Mutating a minibinder against an ABM domain-containing protein

The target is an ABM domain-containing protein from Bacillaceae.

Target sequence: MNDEITVFMEYKIKAEFDEQYKTLMNSISSKLNAGGAADVHWYKAADQDSLYVEFFKVETYSMYLSLKEARLQKDVPVYSKLHEMIDGGAAKLHCWAFIKQNLEGKD

Starting binder: QNFLEIVKSKNLSPKEKENIRFQQEIKLEELLHDKYSKLGYSNKEPKKIYKKIVKDFEKEKDSLLAMAEYIEKLLQ

Predicted starting complex, target first:
């Protein structure tokens, strides 16, 4: 019964951290992979300064909850550094979970 | 990733040194967190120790090499 979940993480990075955030994203990607995420993609918004998005897939809703919970933990390496870089802190890290829908006749 | 090999190459630009230092700081915090979590400490304790170590290494003349050596000892 478990649908694959597409996860979306969105946040703005403070301008002074733009270079460090790029380096930190390598560590974030590794933690996501270790937690069971697949197909990690990383985007910068074309029409908003320093707005970044992560997309990745997990096999189950339970795995999504686990990764989301880990992302929001306080005083955890990598993620606590990310929280400091986010404009507005961890409260401004936005996360959504989606189940892909198929257009009729398009599979 | 072996920081000793990277630092001993001796062809690092100032920007490359800054980036390597940040990578070392990330790795150091992860290693300290892992070690102190196994000893039963809360997340706050390894973070406090990490911050102290980073400050102490900022005073070193060759802090990239010193931190690379420290990280190597933690990996053993």
């Amino acid at each position: 019964m478990n649908d694959e979940i597409t996860v979306f993480m969105e946040y703005k990075i403070k301008a002074e951290f733009d270079e460090q955030y790029k380096t930190l994203m390598n560590s974030i990607s590794s933690k996501l992979n270790a937690g069971g995420a697949a197909d990690v993609h990383w985007y910068k918004a074309a029409d908003q300064d320093s707005l970044y998005v992560e997309f990745f897939k997990v096999e189950t809703y339970s795995m999504y909850l686990s990764l989301k919970e880990a992302r929001l933990q306080k005083d955890v390496p990598v993620y606590s550094k990310l929280h400091e870089m986010i404009d507005g802190g961890a409260a401004k890290l936005h996360c959504w979970a989606f189940i892909k829908q198929n257009l009729e006749g398009k599979d | 990733q072996n920081f000793l090999e990277i630092v001993k190459s001796k062809n690092l630009s100032p920007k490359e040194k800054e980036n390597i230092r940040f990578q070392q700081e990330i790795k150091l915090e992860e290693l300290l967190h892992d070690k102190y979590s196994k000893l039963g400490y809360s997340n706050k304790e390894p973070k406090k120790i990490y911050k102290k170590i980073v400050k102490d290494f900022e005073k070193e003349k060759d802090s990239l090499l010193a931190m690379a050596e420290y990280i190597e000892k933690l990996l053993q």

All structures and effects on binding are computed rather than measured, so they may be mistaken.

What happens when the starting binder takes L39K, K47E and E58K? Its Leu39 and Glu58 have no regular target contact, while its Lys47, on helix 3, forms a salt bridge with target Asp75.

Result: The design ranks far worse, and no reliable bound structure emerges. Placing an acid beside Asp75 may contribute, but the three mutations cannot be separated here.

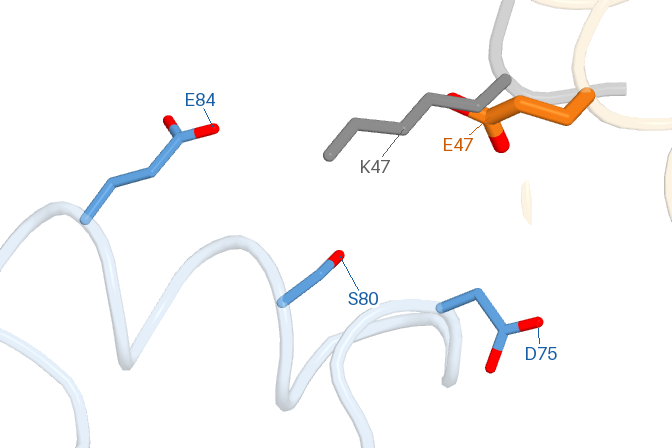
K47E, with the old side chain in gray, the new one in orange and target Asp75, Ser80 and Glu84 in blue. The close-ups each come from a single predicted structure, whose polar contacts are dashed; a bond that most other predictions lack is treated as absent in the text.

How does K47E fare with E5K and S9N instead? It again replaces the partner of target Asp75, while binder Glu5 and Ser9 sit on helix 1, off the interface.

Result: Predicted affinity is far lower, again without a dependable complex. Suspicion falls on the shared K47E, at least in this sequence background. The starting binder remains the incumbent.

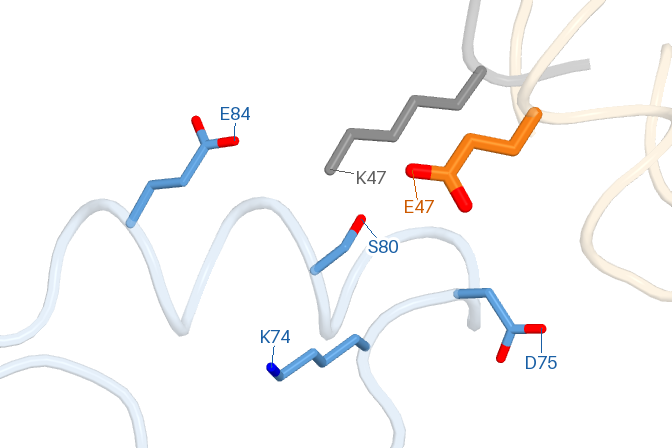
K47E beside target Lys74, Asp75, Ser80 and Glu84.

What does P46A do alone? Binder Pro46 lies in helix 3 and has no lasting contact with the target.

Result: Computed binding goes up sharply, and this design becomes the incumbent. Ala46 makes no steady contact either, but binder Asn43 now rests against target Val76, and binder Lys47 adds a salt bridge to target Glu84. Proline lacks the backbone hydrogen that helices use for bonding, so alanine probably lets helix 3 settle better against the target's loop.

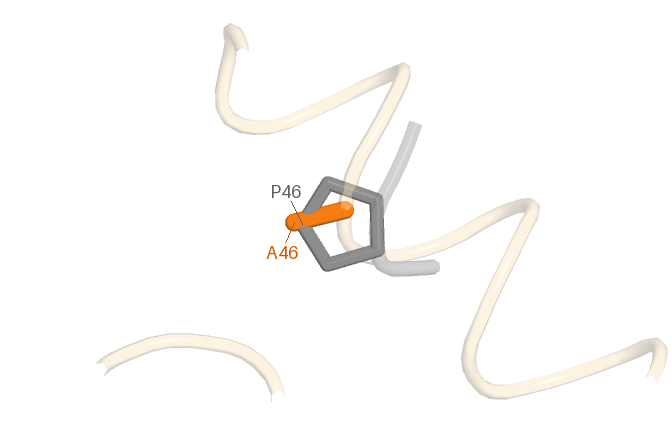
P46A, with no target residue near enough to draw.

What about K27E, on helix 2? Binder Lys27 has no consistent partner on the target.

Result: It ranks far worse, and its placement on the target becomes uncertain. The contacts do not explain this, though the charge reversal might disturb the binder's own helix.

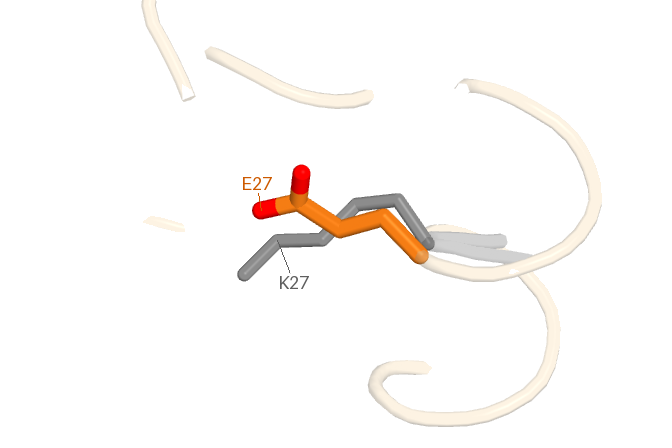
K27E, with no target residue in drawing range.

How do Q23G, I26M and E29G affect helix 2? Binder Gln23 touches target Thr23, and binder Ile26 lies against target Leu24 and Lys81. Binder Glu29 rests on target Pro77 and forms a salt bridge with Lys81.

Result: Computed binding goes down steeply. Met26 keeps the isoleucine's partners, but the glycines only graze the target and the salt bridge is gone. Binder Glu30 shifts from target Val78 to Ser30 and Lys31, and binder His33 from target Pro77 to Val76. Glycine offers no side chain and loosens helices, which plausibly accounts for the slippage.

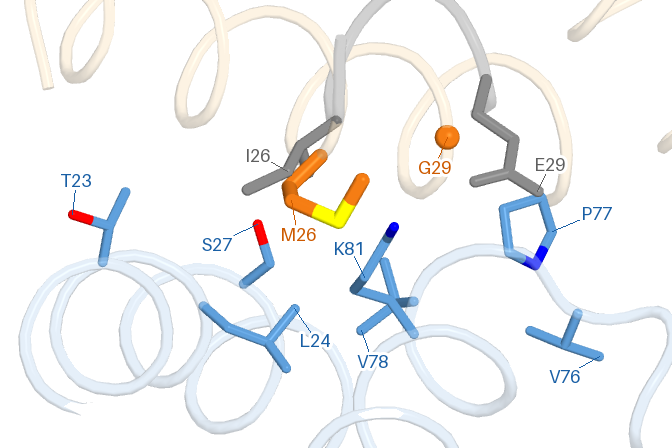
I26M and E29G near target Leu24, Pro77, Val78 and Lys81.

What follows from E30T, N43R and K47V? Binder Glu30 touches target Val78, binder Asn43 meets target Asp75 and Val76, and binder Lys47 pairs with target Asp75 and Glu84.

Result: The design ranks far worse and has no trustworthy bound position. All three old residues meet the same target loop, so changing their shapes together may spoil the fit.

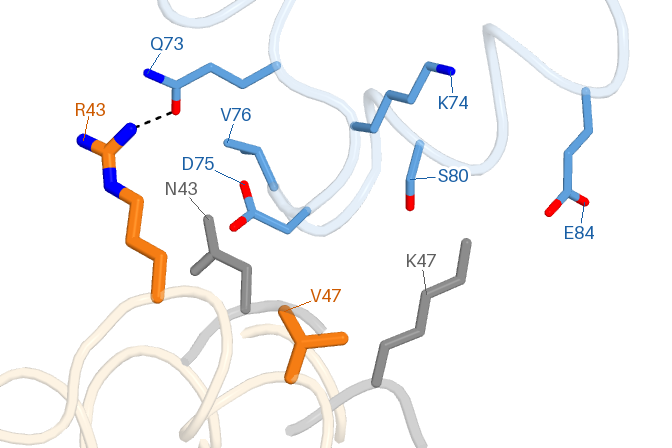
N43R and K47V beside target Asp75, Val76 and Glu84.

Where do N19Q, E29R and K47M leave the design? Binder Asn19 hydrogen-bonds to target Thr23, binder Glu29 pairs with target Lys81, and binder Lys47 with target Asp75 and Glu84.

Result: Predicted affinity is much lower, and the complex is unresolved. Arginine would bring a positive charge toward Lys81, a likely penalty, although the other mutations may share the blame.

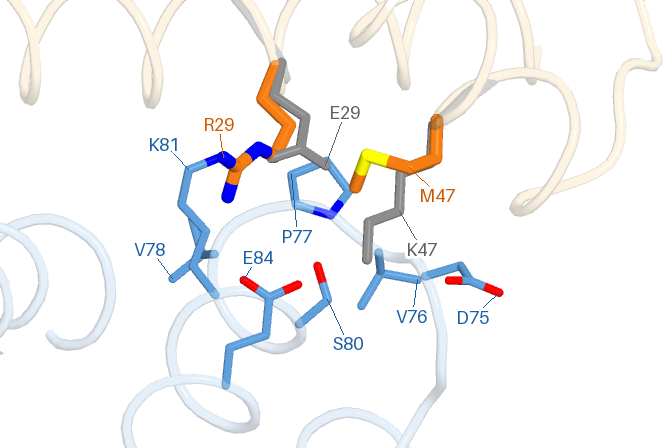
E29R and K47M laid onto the incumbent's pose, near target Asp75, Pro77, Lys81 and Glu84.

What does L39K do by itself? Binder Leu39, on helix 2, does not regularly touch the target.

Result: The ranking is about the same, and the incumbent stays. Lys39 is also off the interface, which suggests that it is not the main problem in the first design.

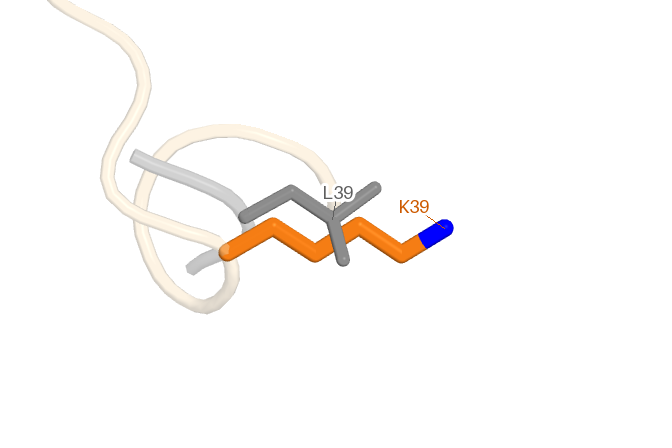
L39K, with no target residue close enough to show.

How do S9N, K47E and E58K fare together? Binder Ser9 and Glu58 lack target partners, while binder Lys47 has its salt bridges to target Asp75 and Glu84.

Result: This design ranks better and becomes the incumbent, carrying all three mutations along with P46A. Glu47 still lies against Asp75, despite their like charges. Binder Glu25 gains packing and a salt bridge with target Lys81, and binder Tyr50 trades its hydrogen bond to Lys81 for contact with target Pro77. These gains may outweigh the repulsion. Ala46 could be why K47E is now tolerated, but the accompanying mutations also differ, and none can take sole credit.

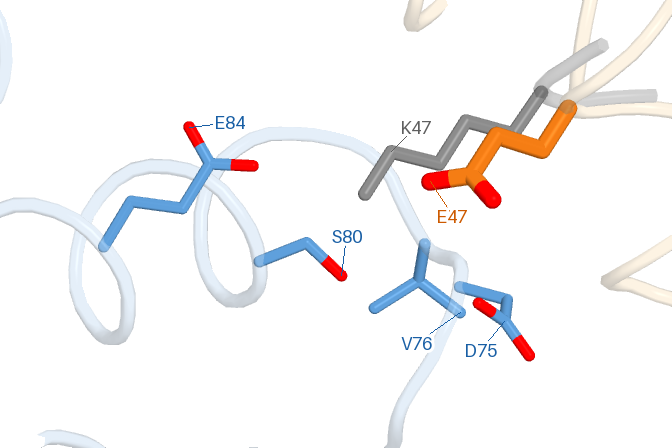
K47E near target Asp75, Val76, Ser80 and Glu84.

What is the effect of K15Y, H33E and E47D? Binder Lys15 only brushes target Glu19, binder His33 rests on target Pro77, and binder Glu47 sits by target Asp75.

Result: Computed binding goes far down, with no well-defined complex. A glutamate may be a poor substitute for a ring lying against proline, and it adds negative charge near a loop that already holds Asp75. Its effect is not isolated, however.

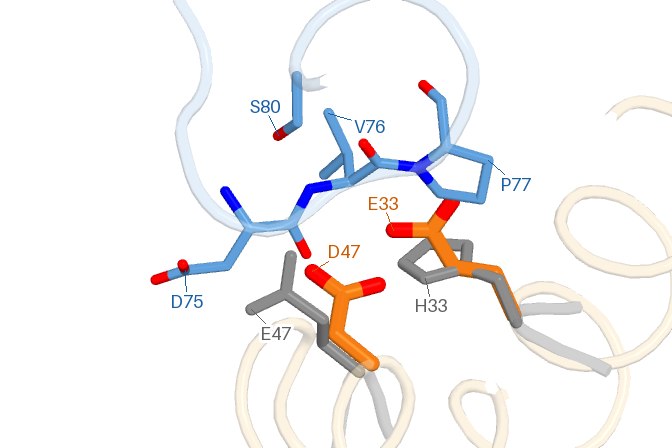
H33E and E47D overlaid on the incumbent's pose, with target Asp75, Val76 and Pro77.

What happens with F22E alone? Binder Phe22, on helix 2, nestles among target Gln20, Thr23, Lys81 and Met85.

Result: It ranks far worse, and the binder cannot be placed reliably. The patch seems to need a large nonpolar group against the methionine and the carbon-rich parts of its neighbors, where burying a charge would be costly.

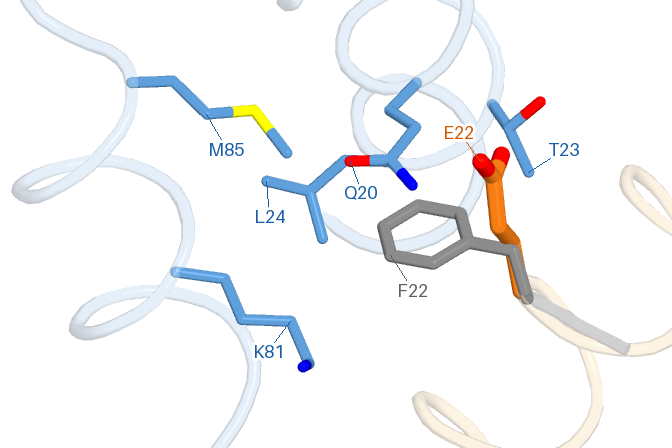
F22E set onto the incumbent's pose, among target Gln20, Thr23, Leu24, Lys81 and Met85.

And if N19D, F22D and N43A come together? Binder Asn19 hydrogen-bonds to target Thr23, binder Phe22 covers the patch around target Met85, and binder Asn43 touches target Asp75 and Val76.

Result: Predicted affinity is far lower, and no clear binding mode appears. Given the outcome of F22E, the shorter acid at position 22 could be enough to explain it.

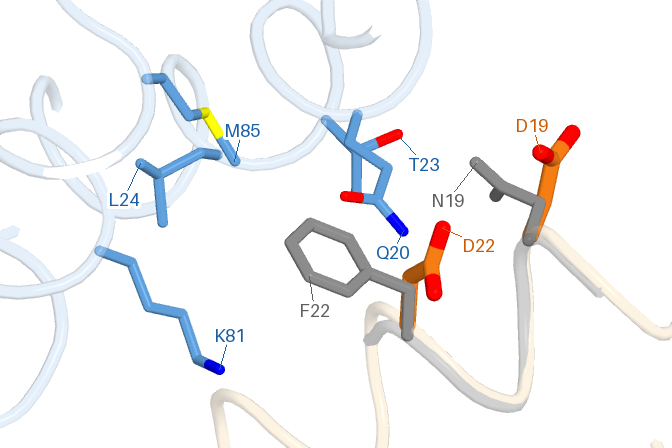
F22D and N19D laid onto the incumbent's pose, near target Gln20, Thr23 and Met85.

How does the binder respond to H33Y, E47K and A66L? Its His33 touches target Pro77, its Glu47 adjoins target Asp75, and its Ala66, on helix 4, is off the interface.

Result: The design ranks far worse, although the new contacts look attractive. Tyr33 lies against Asp75 and Pro77 and hydrogen-bonds to the Asp75 backbone, while Lys47 regains its salt bridge to Asp75. However, binder Glu25 loses target Lys81, and binder Asn43 loses target Val76. The local gains may come at the expense of the wider fit.

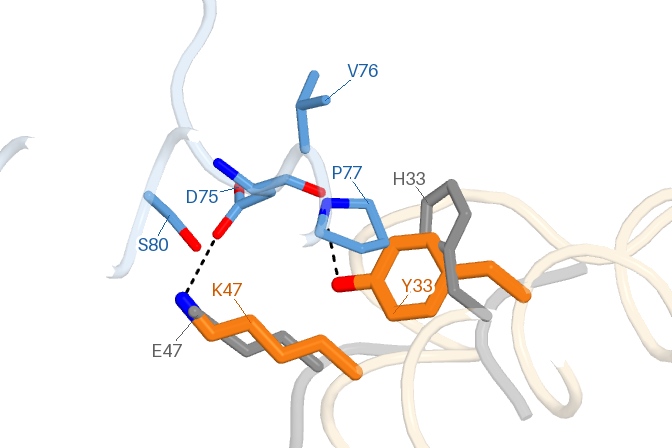
E47K and H33Y beside target Asp75, Val76, Pro77 and Ser80.

What do E5K, F22E and E47N produce? Binder Glu5 has no target partner, binder Phe22 fills the patch by target Met85, and binder Glu47 touches target Asp75.

Result: Computed binding drops a long way, leaving no credible bound structure. F22E does the same alone, so little can be learned about the other two mutations.

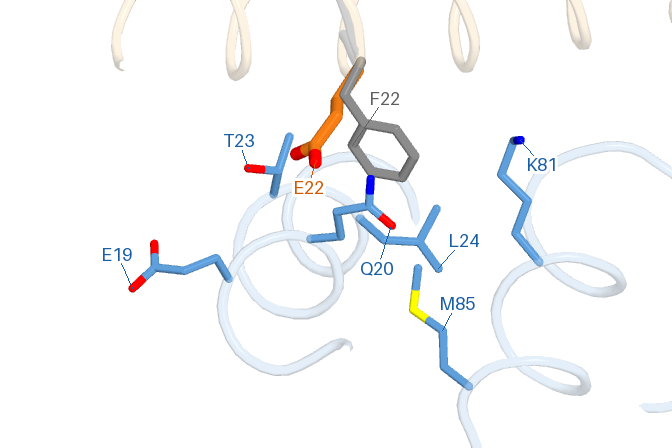
F22E superimposed on the incumbent's pose, with target Gln20, Thr23, Leu24, Lys81 and Met85.

What if E47K comes with D34E and E69K? Binder Glu47 lies against target Asp75, whereas binder Asp34 and Glu69 make no lasting target contact.

Result: Predicted affinity is much lower. Lys47 forms salt bridges with target Asp75 and Glu84, and the other new residues stay off the interface. Binder Glu25 again lets go of target Lys81, and binder Tyr50 leaves target Pro77. Both designs that restore Lys47 lose the Glu25 pairing, suggesting that it matters more, though neither tests E47K alone.

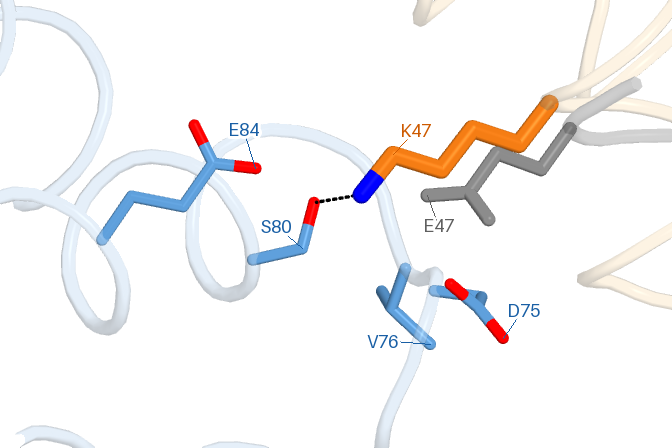
E47K near target Asp75, Val76, Ser80 and Glu84.

How does E29S fare on its own? Binder Glu29 leans on target Pro77 and forms a salt bridge with target Lys81.

Result: It ranks far worse, with no settled position on the target. Serine is short and neutral, so it probably supplies neither the packing nor the charge pairing, and binder Glu25 apparently cannot compensate.

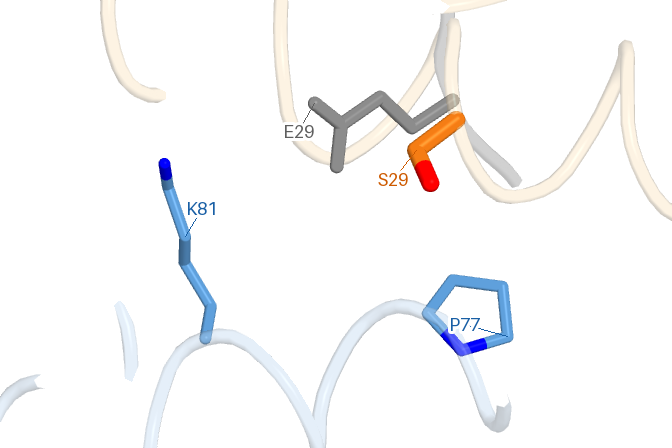
E29S beside target Pro77 and Lys81.

What comes of F22Q, K44R and Y50F? Binder Phe22 occupies the patch by target Met85, binder Lys44 skims target Asp75, and binder Tyr50 rests on target Pro77.

Result: Computed binding goes down heavily, and the bound arrangement is uncertain. Even a neutral polar residue may be unable to replace the ring at position 22, though the two conservative mutations could also contribute.

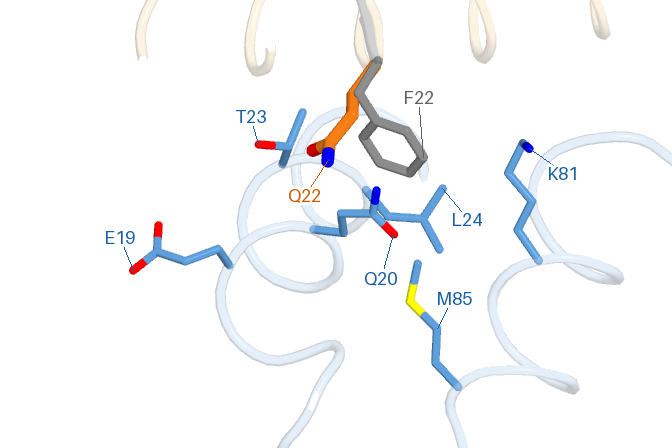
F22Q placed on the incumbent's pose, among target Gln20, Thr23, Leu24, Lys81 and Met85.

What do F22T, I26S and H33I do to helix 2? Binder Phe22 touches target Gln20, Thr23, Lys81 and Met85, binder Ile26 meets target Leu24 and Lys81, and binder His33 lies on target Pro77.

Result: The design ranks far worse and yields no dependable complex. Smaller, polar side chains at positions 22 and 26 likely strip away much of the nonpolar contact, but the separate effects are unknown.

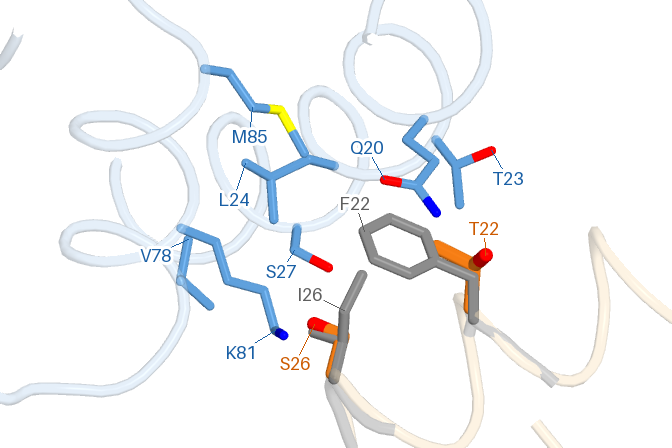
F22T and I26S overlaid on the incumbent's pose, near target Thr23, Leu24, Lys81 and Met85.

The best design overall carries S9N, P46A, K47E and E58K. It ranks far better than the starting binder, and its interface is predicted with confidence.

Its sequence: QNFLEIVKNKNLSPKEKENIRFQQEIKLEELLHDKYSKLGYSNKEAEKIYKKIVKDFKKEKDSLLAMAEYIEKLLQ

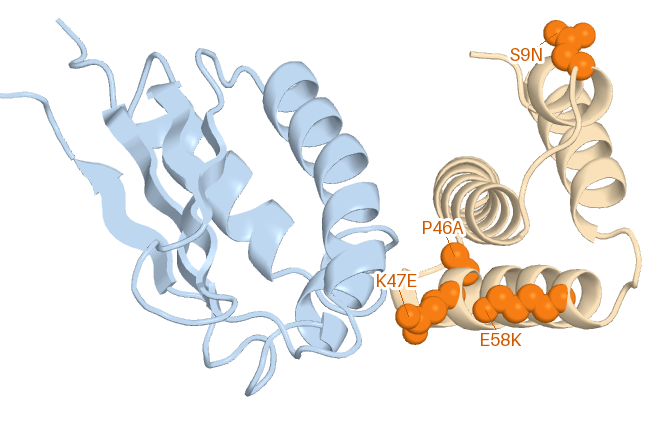
The whole final complex, with the target in pale blue, the binder in pale orange and the side chains that differ from the start as orange spheres.

What does this target want from a binder? The predictions favor an interface carried by binder helix 2. The clearest needs are a large nonpolar side chain at position 22, where phenylalanine meets target Gln20, Thr23, Lys81 and Met85, and a glutamate at 29 to reach target Pro77 and Lys81. Less direct evidence supports a second acid for Lys81 at binder position 25, a nonpolar residue at 26 for target Leu24, a hydrogen-bonding asparagine at 19 for target Thr23, and binder Glu30 and His33 against target Val78 and Pro77. On helix 3, the predictions favor alanine over proline at 46, with binder Asn43 and Tyr50 lying along the target loop from Asp75 to Pro77.

They disfavor polar or charged replacements for binder Phe22, small or positive residues at 29, and an acid at 27, even though that position has no steady target contact. They also suggest avoiding a salt bridge from binder position 47 to target Asp75 when it comes with the loss of the pairing between binder Glu25 and target Lys81.